# Supplementary Note: Mutational Analysis of a Minibinder Against a Cytochrome c Domain-Containing Protein

The binder covered a mostly nonpolar surface of its target, a cytochrome c domain-containing protein from Pseudomonadota. This surface combined short stretches of helix with loops rich in glycine, proline and alanine, and it included part of the Cys-X-X-Cys-His motif that typically holds heme in this family. All structures were modelled, and shifts in binding were judged by a structure predictor's confidence in the interface, never at the bench.

Target sequence: MKTYRCIASLATLLLCSAVFAAPDAQRQAQLEHLLAQDCGACHGLHLTGGLGPQLTPAALAGKPRDSLIATVRLGRPGTAMPAWEALLSADDIGWLVDHLLQGAPAP

Starting binder sequence: GEELKRQILLLQKFMKEQMKKFEERSGLSPKTQSRFRSAFEFFNEHLERLLEKADEEDEEEVIEQLRRIARMFQLHIRVAEKIARREEERRRQ

Folding the sequences together gives this model.
Amino acid sequence: MKTYRCIASLATLLLCSAVFAAPDAQRQAQLEHLLAQDCGACHGLHLTGGLGPQLTPAALAGKPRDSLIATVRLGRPGTAMPAWEALLSADDIGWLVDHLLQGAPAP
Amino acid sequence: GEELKRQILLLQKFMKEQMKKFEERSGLSPKTQSRFRSAFEFFNEHLERLLEKADEEDEEEVIEQLRRIARMFQLHIRVAEKIARREEERRRQ
């Protein structure tokens, strides 16, 4: 009985961690595809600019993470940057912003 | 070429039809309508420039810009539809 309580406690901790974890590997691959196809449609295939501004680490340097997250979540009213929270979860958006800040690999 | 200009005009017509559908849709918030209109005007301005320069630009470049505009505008349709559906659900609750 004591060994079952230790196992149950570990399982509970793992479940709690899964609730707050970043997108899993399958979701990350979907988000990388979205970045190339949907974000790249406006920001350029290599994110070096197009109809929208560059999204390279150099271009994003000095912008707070929370400000970038808000921009992706809410879009920019009066522009063509959509409110991505309509399609993406908060965890998705956080991952995308962190991925951009680290320098997403070229396709 | 003449075919490339036709494709630009077809996309422009499609976008205008979608804009009209959104303007006629009852129950949408002014904020949601304004966001979709802003996206339409942004992409339509780029289509007008492409139409003016279609004979002067490399055909492959113009085709690629058309594909990007079409994809981006379709994305905005998806966003607007999702927001509109959420606004309807909130009013029913």

The 93-residue minibinder met the target through its second and third helices. On helix 2, Arg35 hydrogen-bonded to the backbone of target Leu74 and lay against Pro77, Ser38 sat on Gly78, and Phe42, Phe43 and His46 covered Leu51 and Ala80. On helix 3, Arg71 formed a salt bridge with target Asp38, Met72 rested on Ala41, Cys42 and Leu51, and His76 hydrogen-bonded to the backbone of Ala80. Leu75, Val79, Lys82, Ile83 and Arg86 continued along Trp84, Ala86 and Leu87. This design was the first baseline.

## 1. Phe43Leu/Arg86Lys

In the baseline, Phe43 (helix 2) lay against target Ala80, while Arg86 (helix 3) contacted Ala86 and hydrogen-bonded to its backbone. The double mutant was predicted to diminish binding, so the baseline stayed. Leu43 had no lasting contact with the target, and Lys86 only grazed Glu85 and Ala86. The loss of an aromatic ring and of a hydrogen bond may both have contributed.

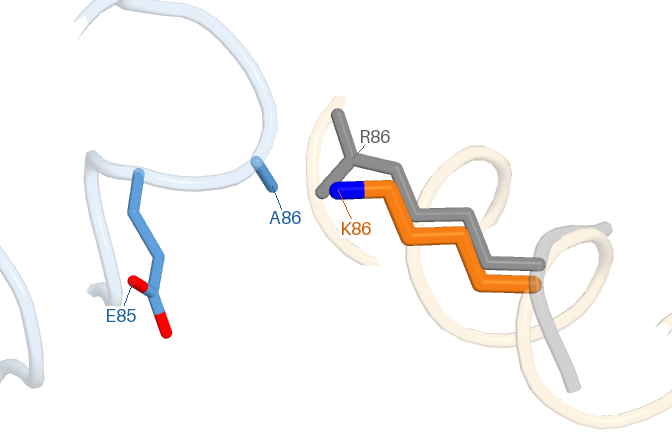
Close-up of Arg86Lys, with the old side chain in gray, the new one in orange and target residues Glu85 and Ala86 in blue. These views use one predicted model apiece and draw its polar contacts as dashes; only those that persist from model to model count as bonds in the text.

## 2. Ala39Arg/Phe42Trp/Leu75Val

Ala39 lightly touched target Thr79 and Ala80, its neighbor Phe42 covered Leu51 and Ala80, and Leu75 on helix 3 met Trp84. The triple mutant underperformed the baseline in silico and was not kept. The model did not place the new side chains reliably, so their contacts cannot be described. Two much bulkier residues on helix 2 may have been hard to fit, but the mutations were not separated.

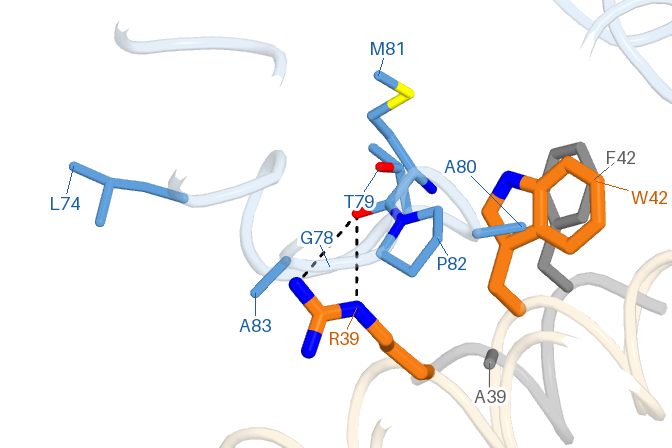
Close-up of Ala39Arg and Phe42Trp with target residues Leu74, Gly78, Thr79, Ala80, Met81, Pro82 and Ala83.

## 3. His46Trp/Arg71Tyr/Arg86Tyr

His46 sat on target Leu51. Arg71 paired with Asp38 and hydrogen-bonded to the backbone of Gln37, and Arg86 did the same to the backbone of Ala86. The predicted effect was strongly negative, and the baseline was retained. No dependable arrangement emerged for the mutant. Tyrosine carries no positive charge, so the salt bridge to Asp38 could not persist, which is one likely cause among three changes.

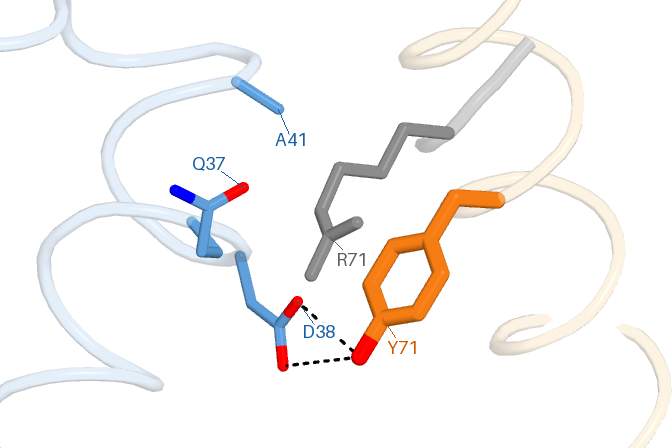
Close-up of Arg71Tyr with target residues Gln37, Asp38 and Ala41.

## 4. Phe42His/Lys82Phe

Phe42 again covered target Leu51 and Ala80, and Lys82, further along helix 3, lay along Leu87. This mutant was predicted to be highly deleterious and was set aside. Its interface was not modelled with confidence. Histidine is more polar than phenylalanine and probably suits the nonpolar Leu51 and Ala80 less well, although the share due to Lys82Phe is unknown.

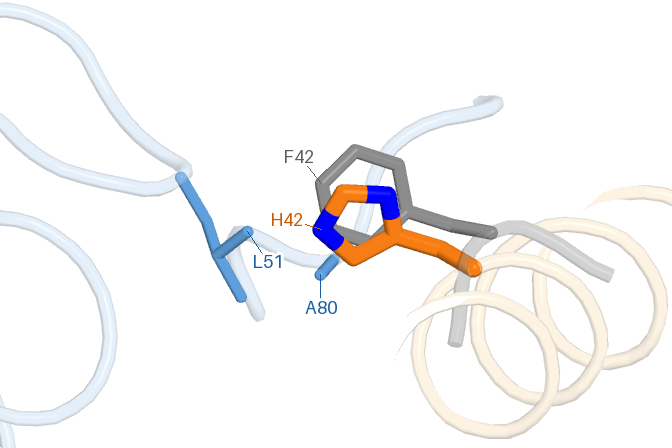
Close-up of Phe42His with target residues Leu51 and Ala80.

## 5. Arg35Leu/Arg71Val

Both mutations replaced an arginine with a nonpolar residue. Arg35 hydrogen-bonded to the backbone of target Leu74 and contacted Pro77, while Arg71 held Asp38 and Gln37. Binding was predicted to fall sharply, leaving the baseline in place. The new side chains could not be positioned with any certainty. Neither leucine nor valine can form a side-chain hydrogen bond or a salt bridge, so polar anchoring was probably lost at one or both sites.

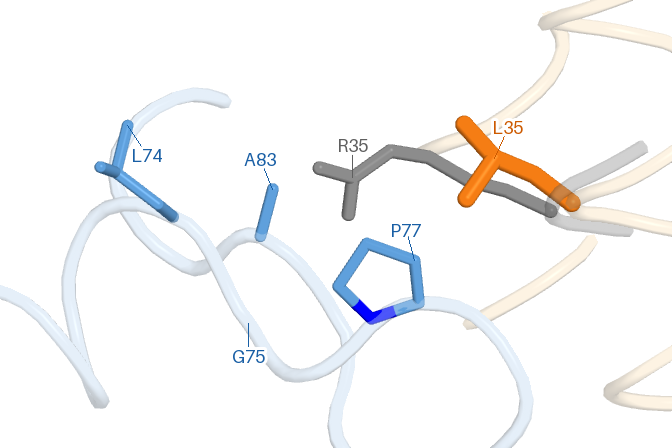
Close-up of Arg35Leu with target residues Leu74, Gly75, Pro77 and Ala83.

## 6. Gln65Leu/Val79Ile

Gln65, on helix 3, had no lasting contact with the target, and Val79 touched only Leu87. The double mutant was predicted to boost binding and became the new baseline. Leu65 now reached target Leu51, and Ile79 spanned Pro82, Ala86 and Leu87. Phe43, itself unchanged, gained Cys42. Larger nonpolar side chains facing a nonpolar surface are a reasonable explanation, though the two mutations were not tested apart.

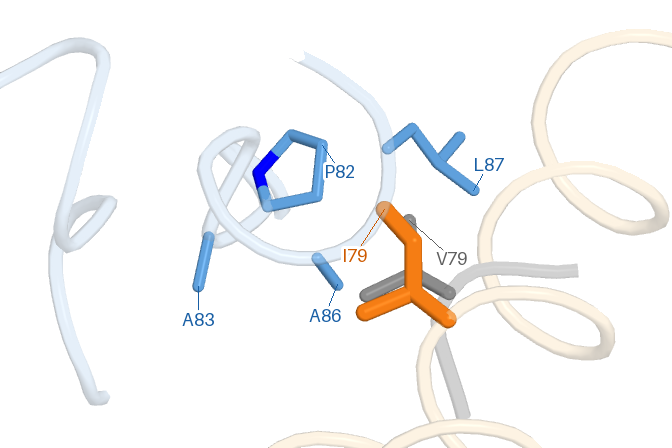
Close-up of Val79Ile with target residues Pro82, Ala83, Ala86 and Leu87.

## 7. Met72Gly/Leu75Val

In the updated baseline, Met72 contacted target Asp38, Ala41 and Cys42, and Leu75 contacted Trp84 and Leu87. Trimming both was predicted to be beneficial, and the mutant replaced the baseline. Gly72 kept only a faint contact with Ala41 and Cys42, and Val75 met Asp38 and Trp84. Meanwhile Phe43 gained Leu51, Arg71 gained Ala41, and Arg68 hydrogen-bonded to the backbone of Gly40. The smaller side chains may have let these neighbors come closer. Leu75Val had also been part of the weaker mutant 2, so its effect may depend on its partners.

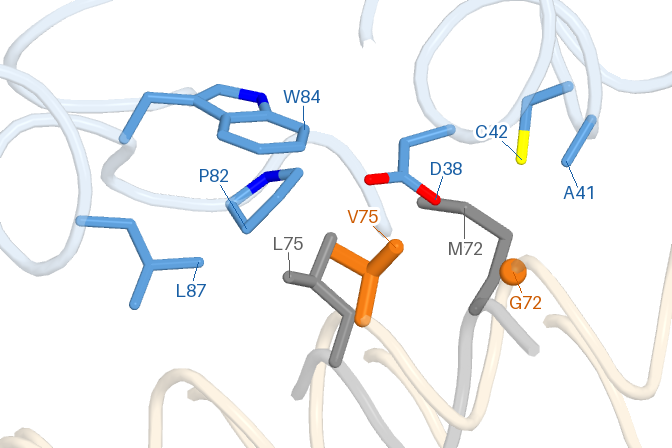
Close-up of Met72Gly and Leu75Val with target residues Asp38, Ala41, Cys42, Pro82, Trp84 and Leu87.

## 8. Arg35Lys/Ser38Val/Phe42Tyr

These helix 2 residues met the target at Leu74 and Pro77 (Arg35), Gly78 (Ser38), and Leu51 and Ala80 (Phe42). The mutant underperformed the baseline by a wide margin in silico and was dropped. Lys35 lost the hydrogen bond to Leu74 and only brushed Ala83. Val38 touched Gly78 and Thr79, while Tyr42 kept Ala80 and hydrogen-bonded to the backbone of Leu51. The lost Arg35 anchor is a plausible reason, since the other two sites kept contacts, but this was not isolated.

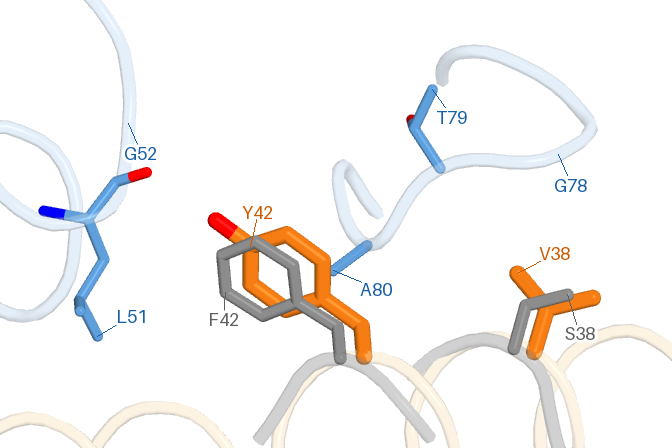
Close-up of Ser38Val and Phe42Tyr with target residues Leu51, Gly52, Gly78, Thr79 and Ala80.

## 9. Ala39Arg/Phe42Tyr

Ala39 made slight contact with target Thr79 and Ala80, beside Phe42 on Leu51 and Ala80. The predicted effect was strongly negative, and the baseline carried on. The model offered no trustworthy placement for either new residue. Arginine is large and charged where alanine was small and nonpolar, which may have disturbed the close approach of helix 2.

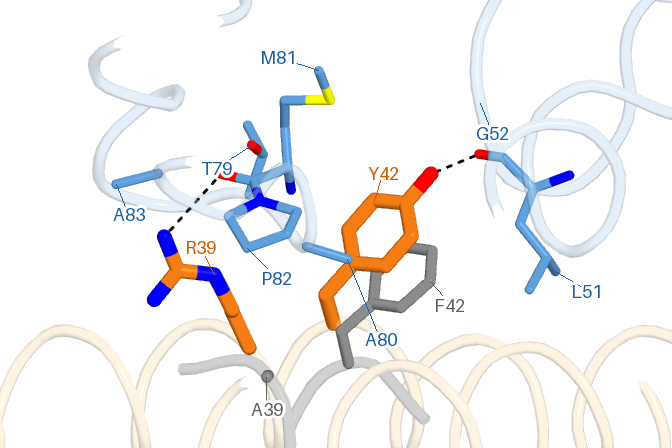
Close-up of Ala39Arg and Phe42Tyr with target residues Leu51, Gly52, Thr79, Ala80, Met81, Pro82 and Ala83.

## 10. Pro30Glu/Thr32Val

Pro30 and Thr32, near the start of helix 2, lay away from the target. The double mutant was predicted to be neutral, and the baseline was kept. Neither Glu30 nor Val32 made lasting contact, in keeping with a site outside the interface.

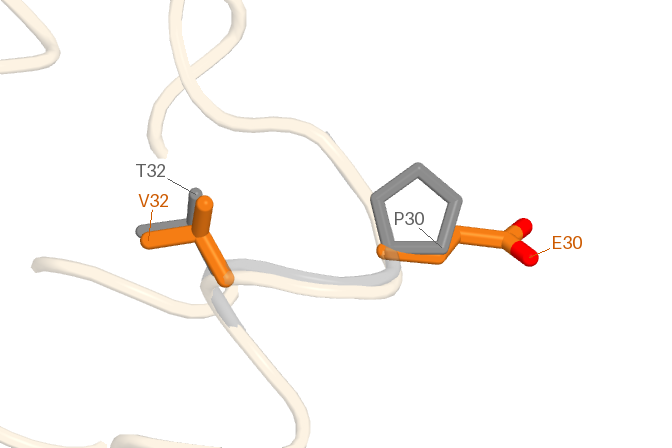
Close-up of Pro30Glu and Thr32Val, with no target residue close enough to be drawn.

## 11. Ala39Arg/Phe43Glu/Arg71Ile

By this stage Phe43 covered target Cys42, Leu51 and Ala80, Arg71 paired with Asp38 and touched Gln37 and Ala41, and Ala39 still grazed Thr79 and Ala80. The triple mutant was predicted to be severely deleterious and was rejected. Its binding arrangement was not resolved. Glu43 would have set a negative charge against a nonpolar patch, and Ile71 could not pair with Asp38; either could have been costly.

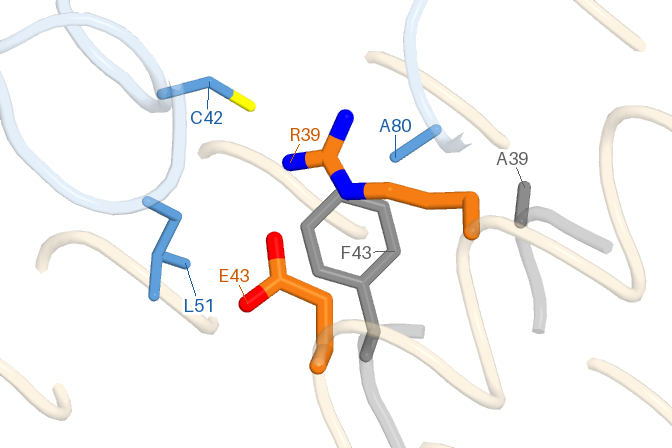
Close-up of Ala39Arg and Phe43Glu with target residues Cys42, Leu51 and Ala80.

## 12. Phe43Leu/Lys82Arg/Ile83Met

Phe43 lay on target Cys42, Leu51 and Ala80, Lys82 on Leu87, and Ile83 on Ala86. The mutant was predicted to diminish binding and was not carried forward. Leu43 retained only a marginal contact with Leu51, and Met83 a marginal one with Ala86. Arg82 reached both Ala86 and Leu87, and Ile79 gained Trp84. The gains evidently did not compensate, and the loss of the aromatic ring at position 43 may be the main reason.

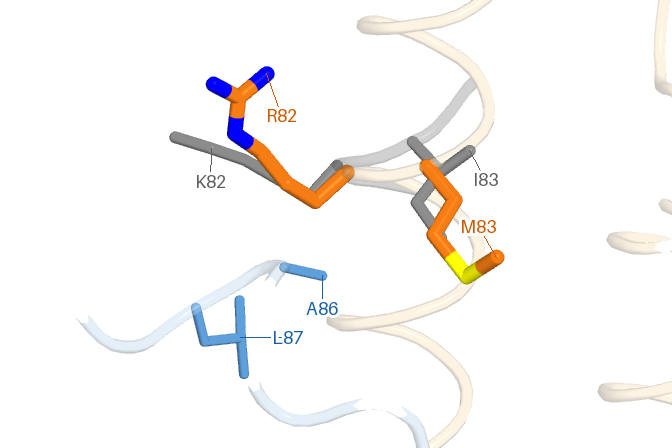
Close-up of Lys82Arg and Ile83Met with target residues Ala86 and Leu87.

## 13. Phe42Leu/Phe43Met/Arg71Lys

This mutant replaced both helix 2 phenylalanines, which covered target Leu51 and Ala80 (and, for Phe43, Cys42), together with Arg71, the partner of Asp38. Binding was predicted to drop steeply, and the baseline held. No reliable contacts could be assigned. Lys71 preserved the positive charge, so the loss of two aromatic rings may have mattered more, but the design does not settle this.

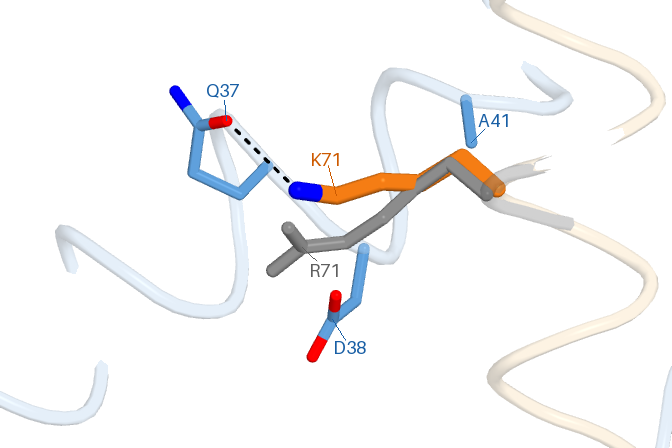
Close-up of Arg71Lys with target residues Gln37, Asp38 and Ala41.

## 14. Glu60Ala/Lys82Val

Glu60 did not touch the target, whereas Lys82 lay along Leu87. The predicted effect was negligible, and the baseline was left as it was. Val82 contacted Ala86 instead of Leu87, Ile79 gained Trp84, and Phe43 lost Ala80. These small gains and losses may have balanced out.

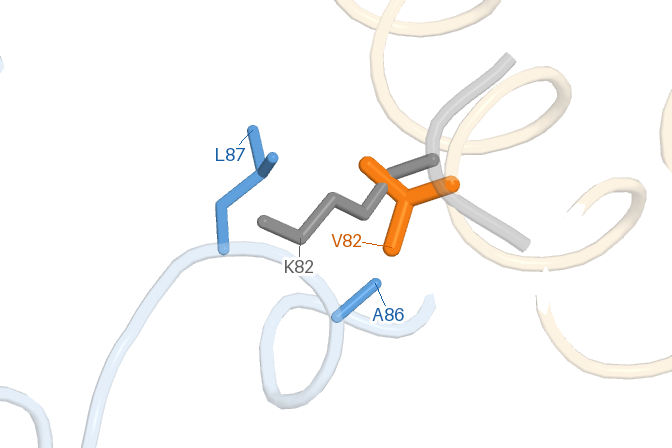
Close-up of Lys82Val with target residues Ala86 and Leu87.

## 15. Glu45Asp/Ala54Ile

Glu45 and Ala54 both belonged to helix 2 but had no lasting contact with the target. The mutant performed on a par with the baseline in silico and was not adopted. Asp45 and Ile54 also stayed clear of the target, which fits the lack of effect.

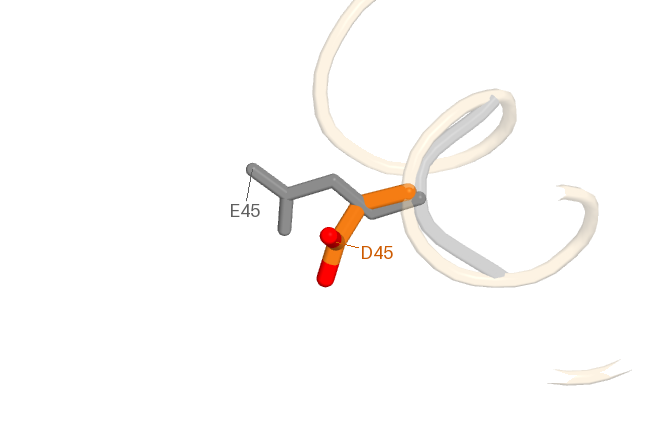
Close-up of Glu45Asp, with no target residue close enough to be drawn.

## 16. Ala39Asn/Arg71Gln

Ala39 skimmed target Thr79 and Ala80, and Arg71 held Asp38 by a salt bridge while touching Gln37 and Ala41. The double mutant was predicted to diminish binding greatly, so the baseline remained. Asn39 kept the same light contacts. Gln71 hydrogen-bonded to Asp38 but, being uncharged, could not restore the salt bridge, a likely part of the loss. Phe43 also lost Leu51 and Ala80, and Leu65 lost Leu51, although Ile79 gained Trp84.

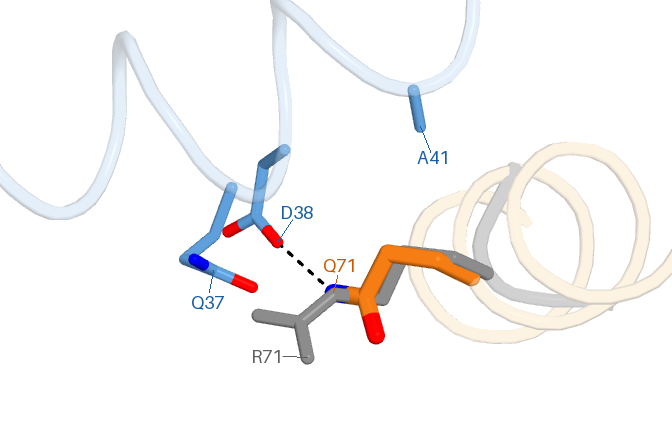
Close-up of Arg71Gln with target residues Gln37, Asp38 and Ala41.

## 17. Lys13Arg/Phe22Val/Glu60Ala

Lys13 and Phe22 on helix 1 and Glu60 on helix 3 were all remote from the target. The triple mutant outperformed the baseline in silico and took its place. Arg13, Val22 and Ala60 made no lasting contact either, so the interface does not explain the gain. Glu60Ala had been neutral alongside Lys82Val, but the three mutations were not separated here.

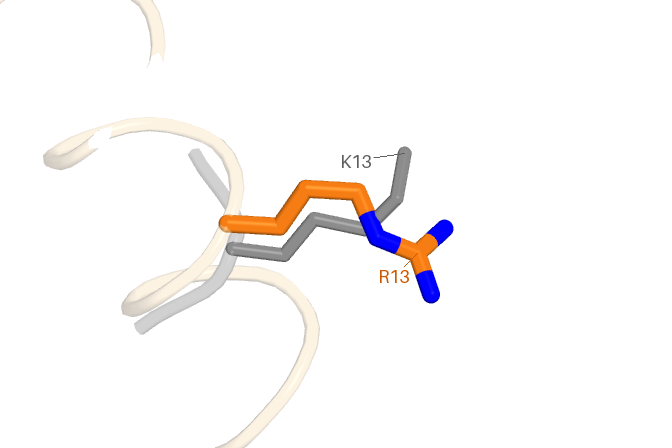
Close-up of Lys13Arg, with no target residue close enough to be drawn.

## Final design

The best design was mutant 17, which combined Lys13Arg, Phe22Val, Glu60Ala, Gln65Leu, Met72Gly, Leu75Val and Val79Ile. Its predicted binding was far better than that of the starting binder, and its modelled interface was confident.

Final binder sequence: GEELKRQILLLQRFMKEQMKKVEERSGLSPKTQSRFRSAFEFFNEHLERLLEKADEEDEAEVIELLRRIARGFQVHIRIAEKIARREEERRRQ

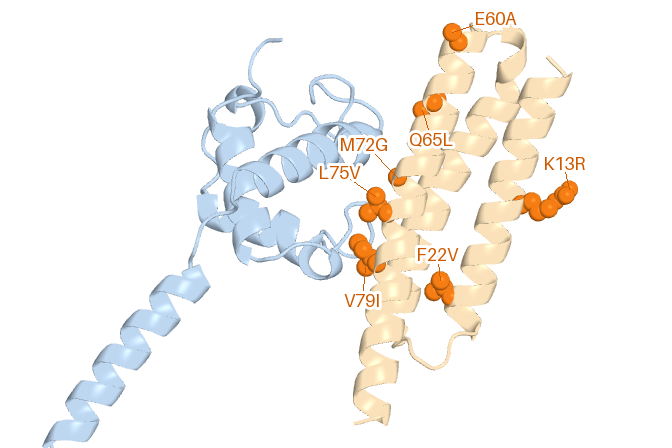
The whole final complex, with the target in pale blue, the binder in pale orange and the side chains that differ from the start as orange spheres.

## What this target favors in a binder

The predictions favor a nonpolar, aromatic center flanked by arginines. Phenylalanine was favored at binder positions 42 and 43, facing target Leu51 and Ala80, with Cys42 also near position 43. Every replacement tried at either site came in a weaker mutant, though always with other mutations.

Arginine was favored at position 71, opposite target Asp38. Tyrosine, valine, isoleucine, lysine and glutamine all appeared in much weaker mutants, again never alone. Arginine also looked preferable at position 35, where it hydrogen-bonded to the backbone of Leu74; the leucine and lysine mutants both fared far worse. His76, never varied, held the backbone of Ala80 in the final model.

Along helix 3, the predictions favor leucine at 65 and isoleucine at 79 to cover Leu51, Pro82, Ala86 and Leu87, with small residues at 72 and 75. Position 82 tolerated valine. Position 39 is best left small: arginine and asparagine there occurred only in weaker mutants, though their own effect was not isolated. What the predictions advise against is placing charged or polar side chains over the Leu51 and Ala80 patch, or giving up the arginine that faces Asp38.